Designing a minibinder against a Geothrix SAM-dependent methyltransferase

The site on this SAM-dependent methyltransferase from Geothrix poses a mixed chemical problem. A loop rich in proline, lysine and aromatic residues lies beside strands bearing both positive and negative charges, so a binder must cover hydrophobic surface while satisfying polar groups. All structures and binding effects here are computational predictions, with no experimental measurements behind them.

Target sequence: MTGHTPETLADPSRPPSVAFTLRPIGIVHQAPKKPVRPPKYFAPIQRATLELFRPYLPGLAGLYEGVELWVVTCHAPSGQVPADAWQGGDGVPGVFATTTVERPNPIEFLRARLVDIDRERGLLQVVGLDVEEGAALLDIRLATSPHHRLTRPGE

Starting sequence of the 93-residue binder: SSEENQEYLEQLKGFSPQEAVQELFNTIVEYEVVNEAIVEGVLRMAAPKATRDEIVEGLDAFMDAVDKALTGKYEATLKVEGGVLEVEVRRKQ

Structure prediction before any mutation:
């Protein structure tokens, strides 16, 4: 398959590009996986600790154990990513049809359940979160709360 | 798979309700793994007359105990009595 150079056509009706800065509010610490010995019938539980930086600790007011969160993370870009790195074709999906972190803005939106909160240290233990160790934490939002683990459609 | 889930459940048929639930809980926490269909199956085996709502409540309570036990900060006590799962979770000192 011969690649091609993507062309970005200037469109004078588009507003000028705007640069802005997102500041991490913390770091995600992914729990180490147990040594390889999974039981035949089971899948691993994904655990992580969200570490909030000190200025943001007051933002934890109102969160409590048992809530579900949207956790927003960012993976640091790995330098120059070629423009065609995210193209699809020939049975391969384009980047926007995937959840890969190798994308123009490597942001992920993930659901997790808060199971322990240490407000003084800003440490939140969550389950259901699987991201790269050390990912930048950009935001935490209370999710609409389906409470059941037995999933029903729409819950 | 559904066949694999049934294979696991067959291995527990000689256990009392209490033993089956405890064995499952210990496996999940020790290996940090899950299969919610198996958890539901064990709960239905342990409480064959339970309503759907009671099974859902039991599953939620069981998995909450798992989540908390995995933090290392909580102790969970699971008891099956009269076909009812009771879960108590206490924070360690």
């Amino acid at each position: 398959m011969t690649g091609h150079t993507p062309e970005t056509l200037a469109d004078p009706s588009r507003p000028p590009s705007v640069a802005f800065t997102l500041r991490p509010i913390g770091i995600v610490h992914q729990a180490p996986k147990k040594p390889v010995r999974p039981p035949k019938y089971f899948a691993p539980i994904q655990r992580a600790t969200l570490e909030l930086f000190r200025p943001y600790l007051p933002g934890l007011a109102g969160l409590y154990e048992g809530v579900e969160l949207w956790v927003v993370t960012c993976h640091a870009p790995s330098g120059q990513v070629p423009a065609d790195a995210w193209q699809g074709g020939d049975g391969v999906p384009g980047v926007f049809a995937t959840t890969t972190v190798e994308r123009p803005n490597p942001i992920e939106f993930l659901r997790a359940r808060l199971v322990d909160i240490d407000r003084e240290r800003g440490l939140l233990q969550v389950v259901g979160l699987d991201v790269e160790e050390g990912a930048a934490l950009l935001d935490i939002r209370l999710a609409t709360s389906p409470h059941h683990r037995l999933t029903r459609p729409g819950e | 798979s559904s066949e694999e889930n049934q294979e696991y459940l067959e291995q527990l048929k000689g256990f009392s309700p209490q033993e089956a639930v405890q064995e499952l809980f210990n496996t999940i926490v020790e290996y940090e793994v899950v299969n919610e269909a198996i958890v539901e199956g064990v709960l239905r085996m342990a409480a064959p007359k339970a309503t759907r709502d009671e099974i859902v409540e039991g599953l939620d309570a069981f998995m909450d105990a798992v989540d908390k036990a995995l933090t290392g900060k909580y102790e969970a006590t699971l008891k099956v009595e009269g076909g009812v799962l009771e879960v108590e979770v206490r924070r360690k000192q």

Each mutant is made from, and compared with, the parent sequence, meaning the best design so far. Mutations are always in the binder.

1. E32G removes a loop glutamate that forms salt bridges with the target's Lys34 and Arg47, packs on Lys34 and hydrogen-bonds backbone to backbone with Ile45. The mutation is predicted to destabilize the complex severely. No reliable binding mode emerges, probably because glycine both gives up the charge pairing and loosens the loop.

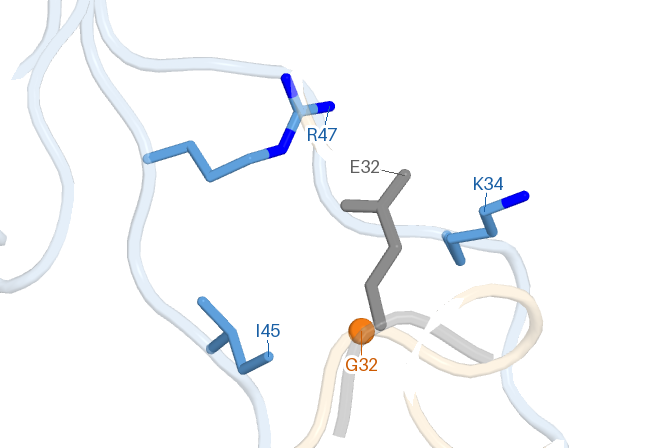
E32G, overlaid on the parent's pose, with target Lys34, Ile45 and Arg47; in close-ups the old side chain is gray, the new one orange and target residues blue. Only one of the repeated predictions is pictured each time, with dashes for its possible hydrogen bonds; the text counts only contacts that most of the models share.

2. D67I replaces a helix 4 aspartate that pairs with the target's Arg113 and Arg149 and rests on Val115 and Val127. The prediction is essentially no change in binding. Isoleucine packs on Arg113 and Val115, while nearby contacts with target Arg149 and Leu150 disappear. Hydrophobic packing may offset the lost salt bridges. Asp67 stays.

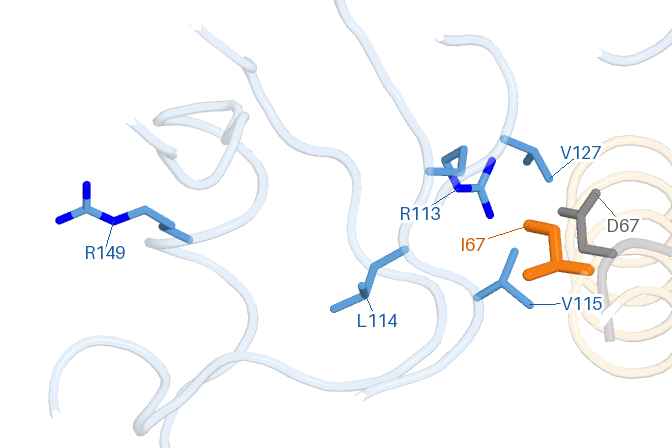
D67I with target Arg113, Leu114, Val115, Val127 and Arg149.

3. L70F enlarges a helix 4 leucine lying against the target's Ile45 and Arg47. Following this mutation, the modelled complex is less stable. The mutant has no dependable pose, so one can only suspect that a rigid ring fits poorly in the space leucine fills.

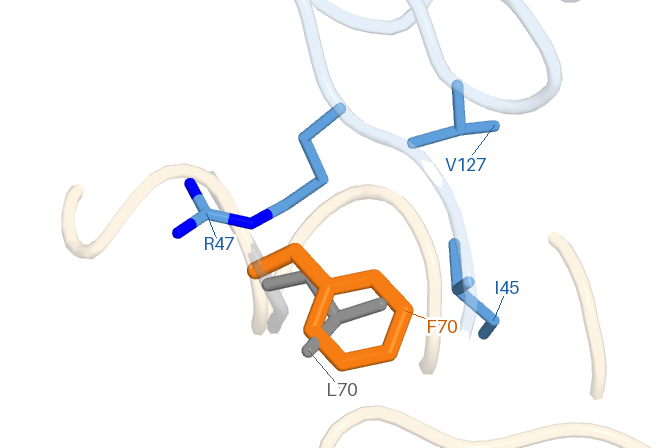
L70F with target Ile45, Arg47 and Val127.

4. V56M lengthens a helix 4 valine that touches the target's Leu150. Predicted stability is about unchanged. Methionine finds no lasting partner, and binder Glu40, Leu59 and Met63 also let go of target Leu150 and Arg149, suggesting that this patch contributes little. The parent is kept.

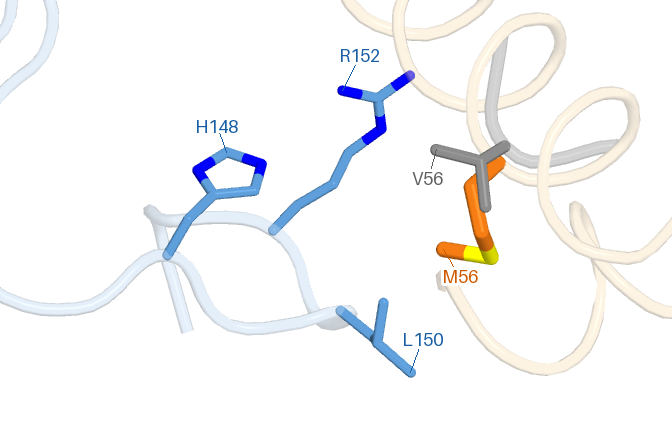
V56M with target His148, Leu150 and Arg152.

5. E30T alters a helix 2 glutamate whose backbone hydrogen-bonds to the target's Lys34. The result is a better predicted binder, and it becomes the parent sequence. Threonine makes the same backbone bond, so the contacts do not explain the gain.

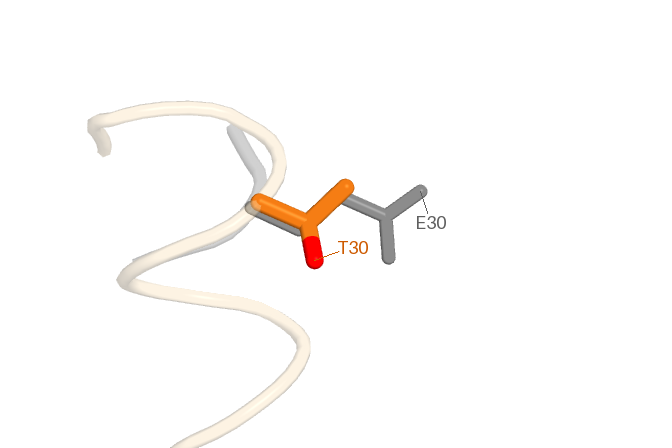
E30T, with no target residue near enough to be drawn.

6. E4Q neutralizes a helix 1 glutamate that packs on the target's Tyr41. The computed complex is less stable afterwards. Glutamine still lies against Tyr41, and the distant packing of binder Tyr74 on target Asp116 is lost, but neither offers a clear cause.

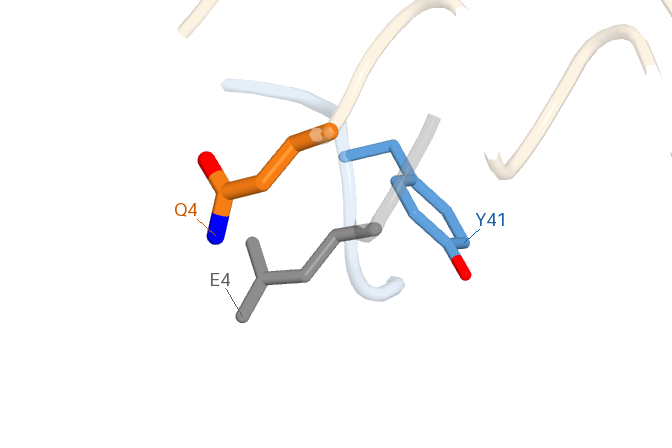
E4Q with target Tyr41.

7. V34S makes a loop valine small and polar; the valine packs on the target's Ile45 and shares a backbone hydrogen bond with Ala43. The mutation leaves the modelled complex about as stable as before. Serine preserves both interactions, so the main chain may matter more here than the side chain. Val34 stays.

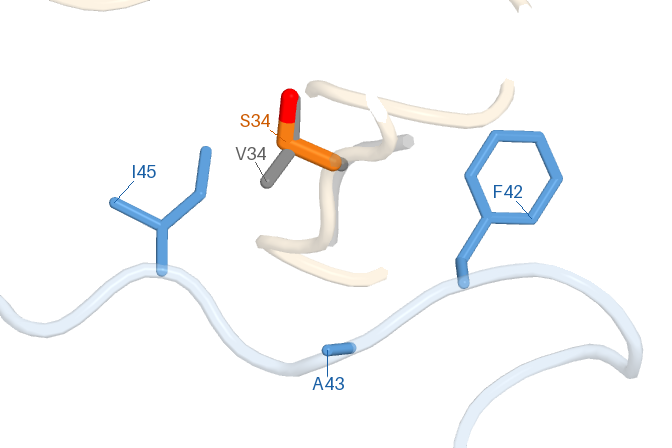
V34S with target Phe42, Ala43 and Ile45.

8. V34I/I38M changes that same valine, along with a helix 3 isoleucine resting on the target's Tyr41 and Phe42. This is a far worse predicted binder. Ile34 retains the valine's contacts, but Met38 only grazes the two rings, and among other shifts binder Gln11 loses its hydrogen bond to target Tyr41. Poorer aromatic packing is a plausible cause, though neither mutation is tested alone.

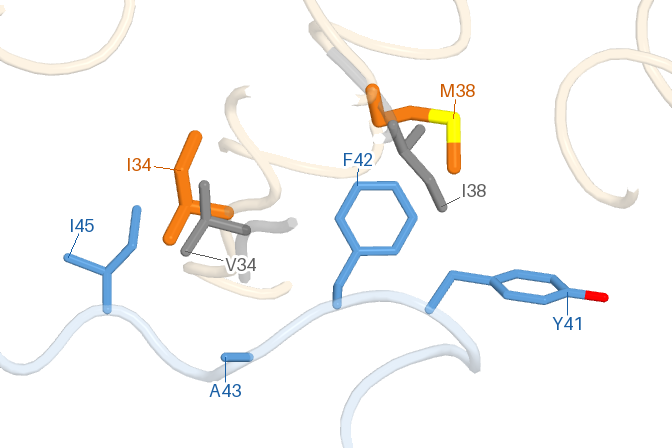
V34I/I38M with target Tyr41, Phe42, Ala43 and Ile45.

9. T71S takes a methyl group from a helix 4 threonine that packs on the target's Val115 and Gln125. With serine, the complex is predicted to be less stable. It scarcely reaches Val115, Asp116 or Gln125, and the binder's hydrogen bonds from Thr30 to target Lys34 and from Tyr74 to target Asp116 vanish. The methyl probably helps seat the helix on the strands.

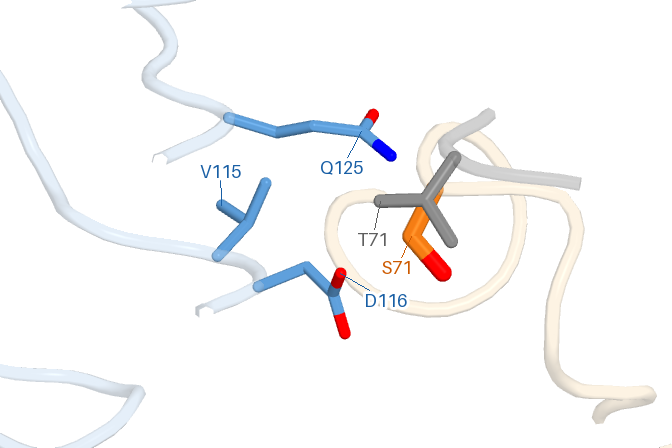
T71S with target Val115, Asp116 and Gln125.

10. E4Q/V33Y combines the earlier mutation beside the target's Tyr41 with replacement of a loop valine that touches target Pro38, Pro39, Phe42 and Ala43. Together they stabilize the predicted complex, and both are carried forward. Gln4 stays on Tyr41, while Tyr33 gives up Pro39 and reaches Pro44. Binder Tyr31 gains target Arg37 and Pro38, and binder Glu7 releases target Lys40 and Tyr41. Since E4Q alone was unfavorable, tyrosine is the likelier source of the gain; aromatic rings pack well against proline.

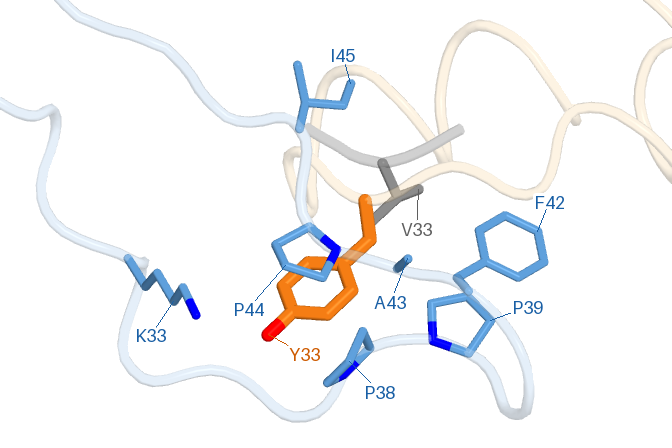
V33Y with target Lys33, Pro38, Pro39, Phe42, Ala43, Pro44 and Ile45.

11. Y31L trims a helix 2 tyrosine spread across the target's Val36, Arg37, Pro38 and Pro39. The mutant is predicted to bind better and becomes the parent sequence. Leucine touches only Val36, but binder Tyr33 now reaches that valine too, and binder Asn35 packs on target Tyr41. The smaller side chain may let its neighbors settle more closely.

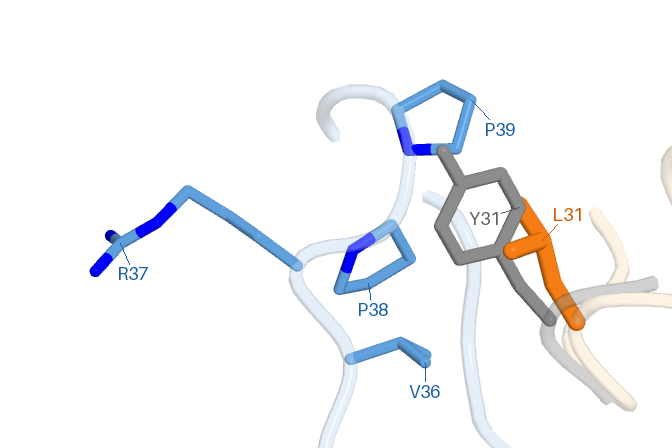
Y31L with target Val36, Arg37, Pro38 and Pro39.

12. R52D reverses the charge of a helix 4 arginine that just brushes the target's Pro153, Gly154 and Glu155. Following the reversal, the modelled complex is about equally stable. Aspartate makes no persistent contact, consistent with a position at the fringe of the site. Arg52 stays.

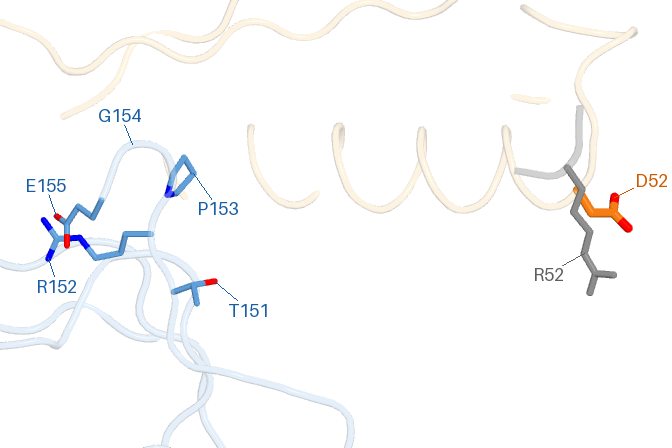
R52D with target Thr151, Arg152, Pro153, Gly154 and Glu155.

13. Y33V restores the original valine in place of the tyrosine covering the target's Val36, Pro38, Phe42, Ala43 and Pro44. The reversion destabilizes the computed complex. Valine regains Pro39 but misses Val36 and Pro44, and binder Leu31 also comes off Val36. Binder Glu7 recovers its contacts with target Lys40 and Tyr41, evidently without compensating. This isolates the benefit of tyrosine, which probably lies in its broader coverage of the loop.

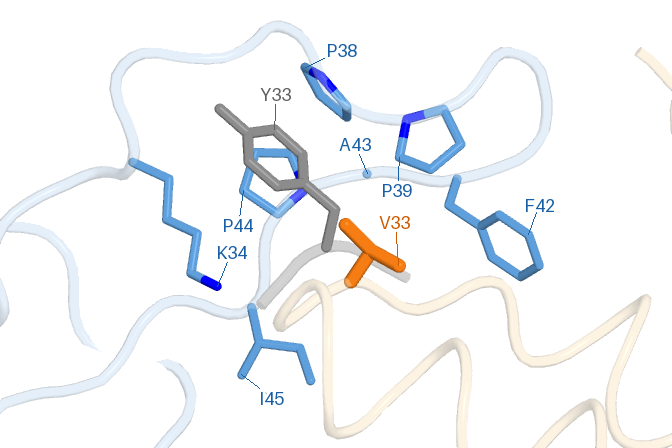
Y33V with target Lys34, Pro38, Pro39, Phe42, Ala43, Pro44 and Ile45.

14. D64E extends a helix 4 aspartate that forms a salt bridge with the target's Arg113. No real change in binding is expected. Glutamate fails to hold the bridge, while binder Lys68 gains a hydrogen bond to the backbone of target Val115. Either the two balance or the bridge is worth little. Asp64 stays.

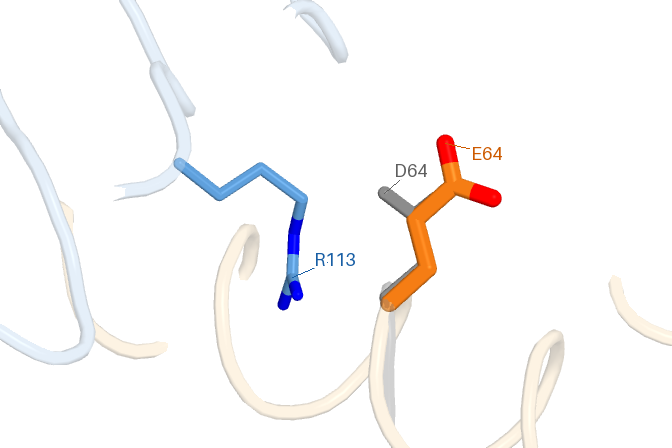
D64E with target Arg113.

15. Y33L/D60G replaces the tyrosine on the target's proline-rich loop, together with a helix 4 aspartate that has no consistent target contact in this parent. After these mutations, the predicted complex is much less stable. Leu33 keeps target Pro38, Phe42, Ala43 and Pro44 but loses Val36, and Gly60 makes no lasting contact. Binder Tyr8 leaves target Pro39, and binder Lys73 loses its bridge to target Asp118. Losing the ring and weakening the helix with glycine could both contribute; the two cannot be separated here.

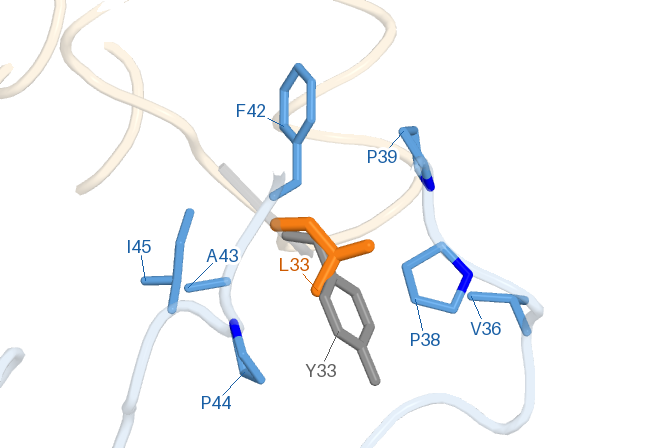
Y33L with target Val36, Pro38, Pro39, Phe42, Ala43, Pro44 and Ile45.

16. L59R puts a charge in place of a helix 4 leucine that no longer touches the target consistently. The predicted stability of the complex stays much the same. Arginine also finds no regular partner, which probably accounts for the tolerance. The parent is kept.

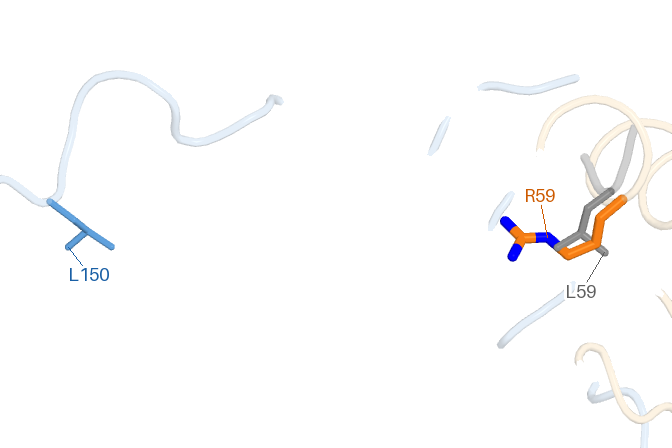
L59R with target Leu150.

17. E32R reverses the charge of the loop glutamate that bridges the target's Lys34 and Arg47. The prediction is a far worse binder. Arginine keeps the packing on Lys34 and the backbone bond with Ile45, but brings positive charge close to both basic residues, and binder Leu70 loses its backbone hydrogen bond to target Arg47. Taken with E32G, this points to the negative charge as what the position needs.

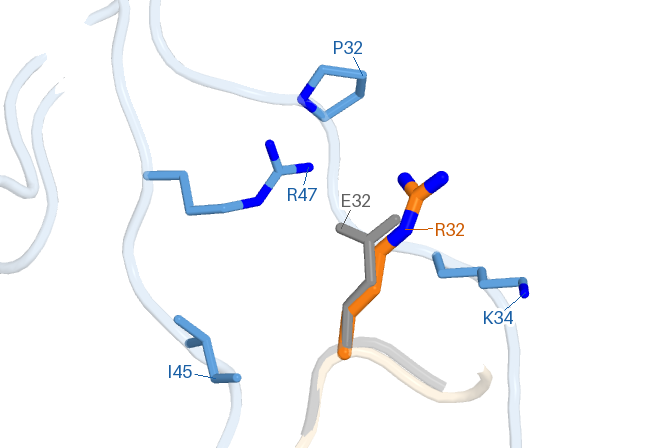
E32R with target Pro32, Lys34, Ile45 and Arg47.

The best design is the mutant from trial 11, carrying E4Q/E30T/Y31L/V33Y. It is predicted to bind far better than the starting design, and its interface is modelled with confidence.

Final sequence: SSEQNQEYLEQLKGFSPQEAVQELFNTIVTLEYVNEAIVEGVLRMAAPKATRDEIVEGLDAFMDAVDKALTGKYEATLKVEGGVLEVEVRRKQ

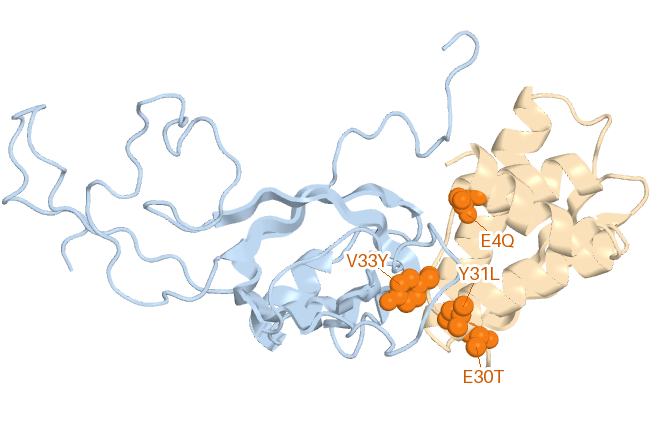
The whole final complex, with the target pale blue, the binder pale orange and side chains that differ from the start as orange spheres.

For this target, the predictions favor an interface centered on binder positions 32 to 35, whose backbone pairs with target Ile45 and Ala43. Position 32 wants an acidic side chain facing target Lys34 and Arg47, and position 33 a tyrosine spanning the proline-rich loop. Leucine is preferred to tyrosine at 31 and, for unclear reasons, threonine to glutamate at 30, while 34 accepts valine or serine. Gln4 is carried along without evidence that it helps.

Against the target's strands, the predictions favor binder Leu70 on Ile45 and Arg47, and binder Thr71 on Val115 and Gln125. Binder Lys73, Tyr74 and Arg91 engage target Asp116 in the model, though none is tested by mutation. Binder positions 52, 56, 59, 64 and 67 tolerate the substitutions tried, even where salt bridges are lost. The changes to avoid are glycine or positive charge at 32, phenylalanine at 70, smaller side chains at 33 and 71, and the combinations V34I/I38M and Y33L/D60G.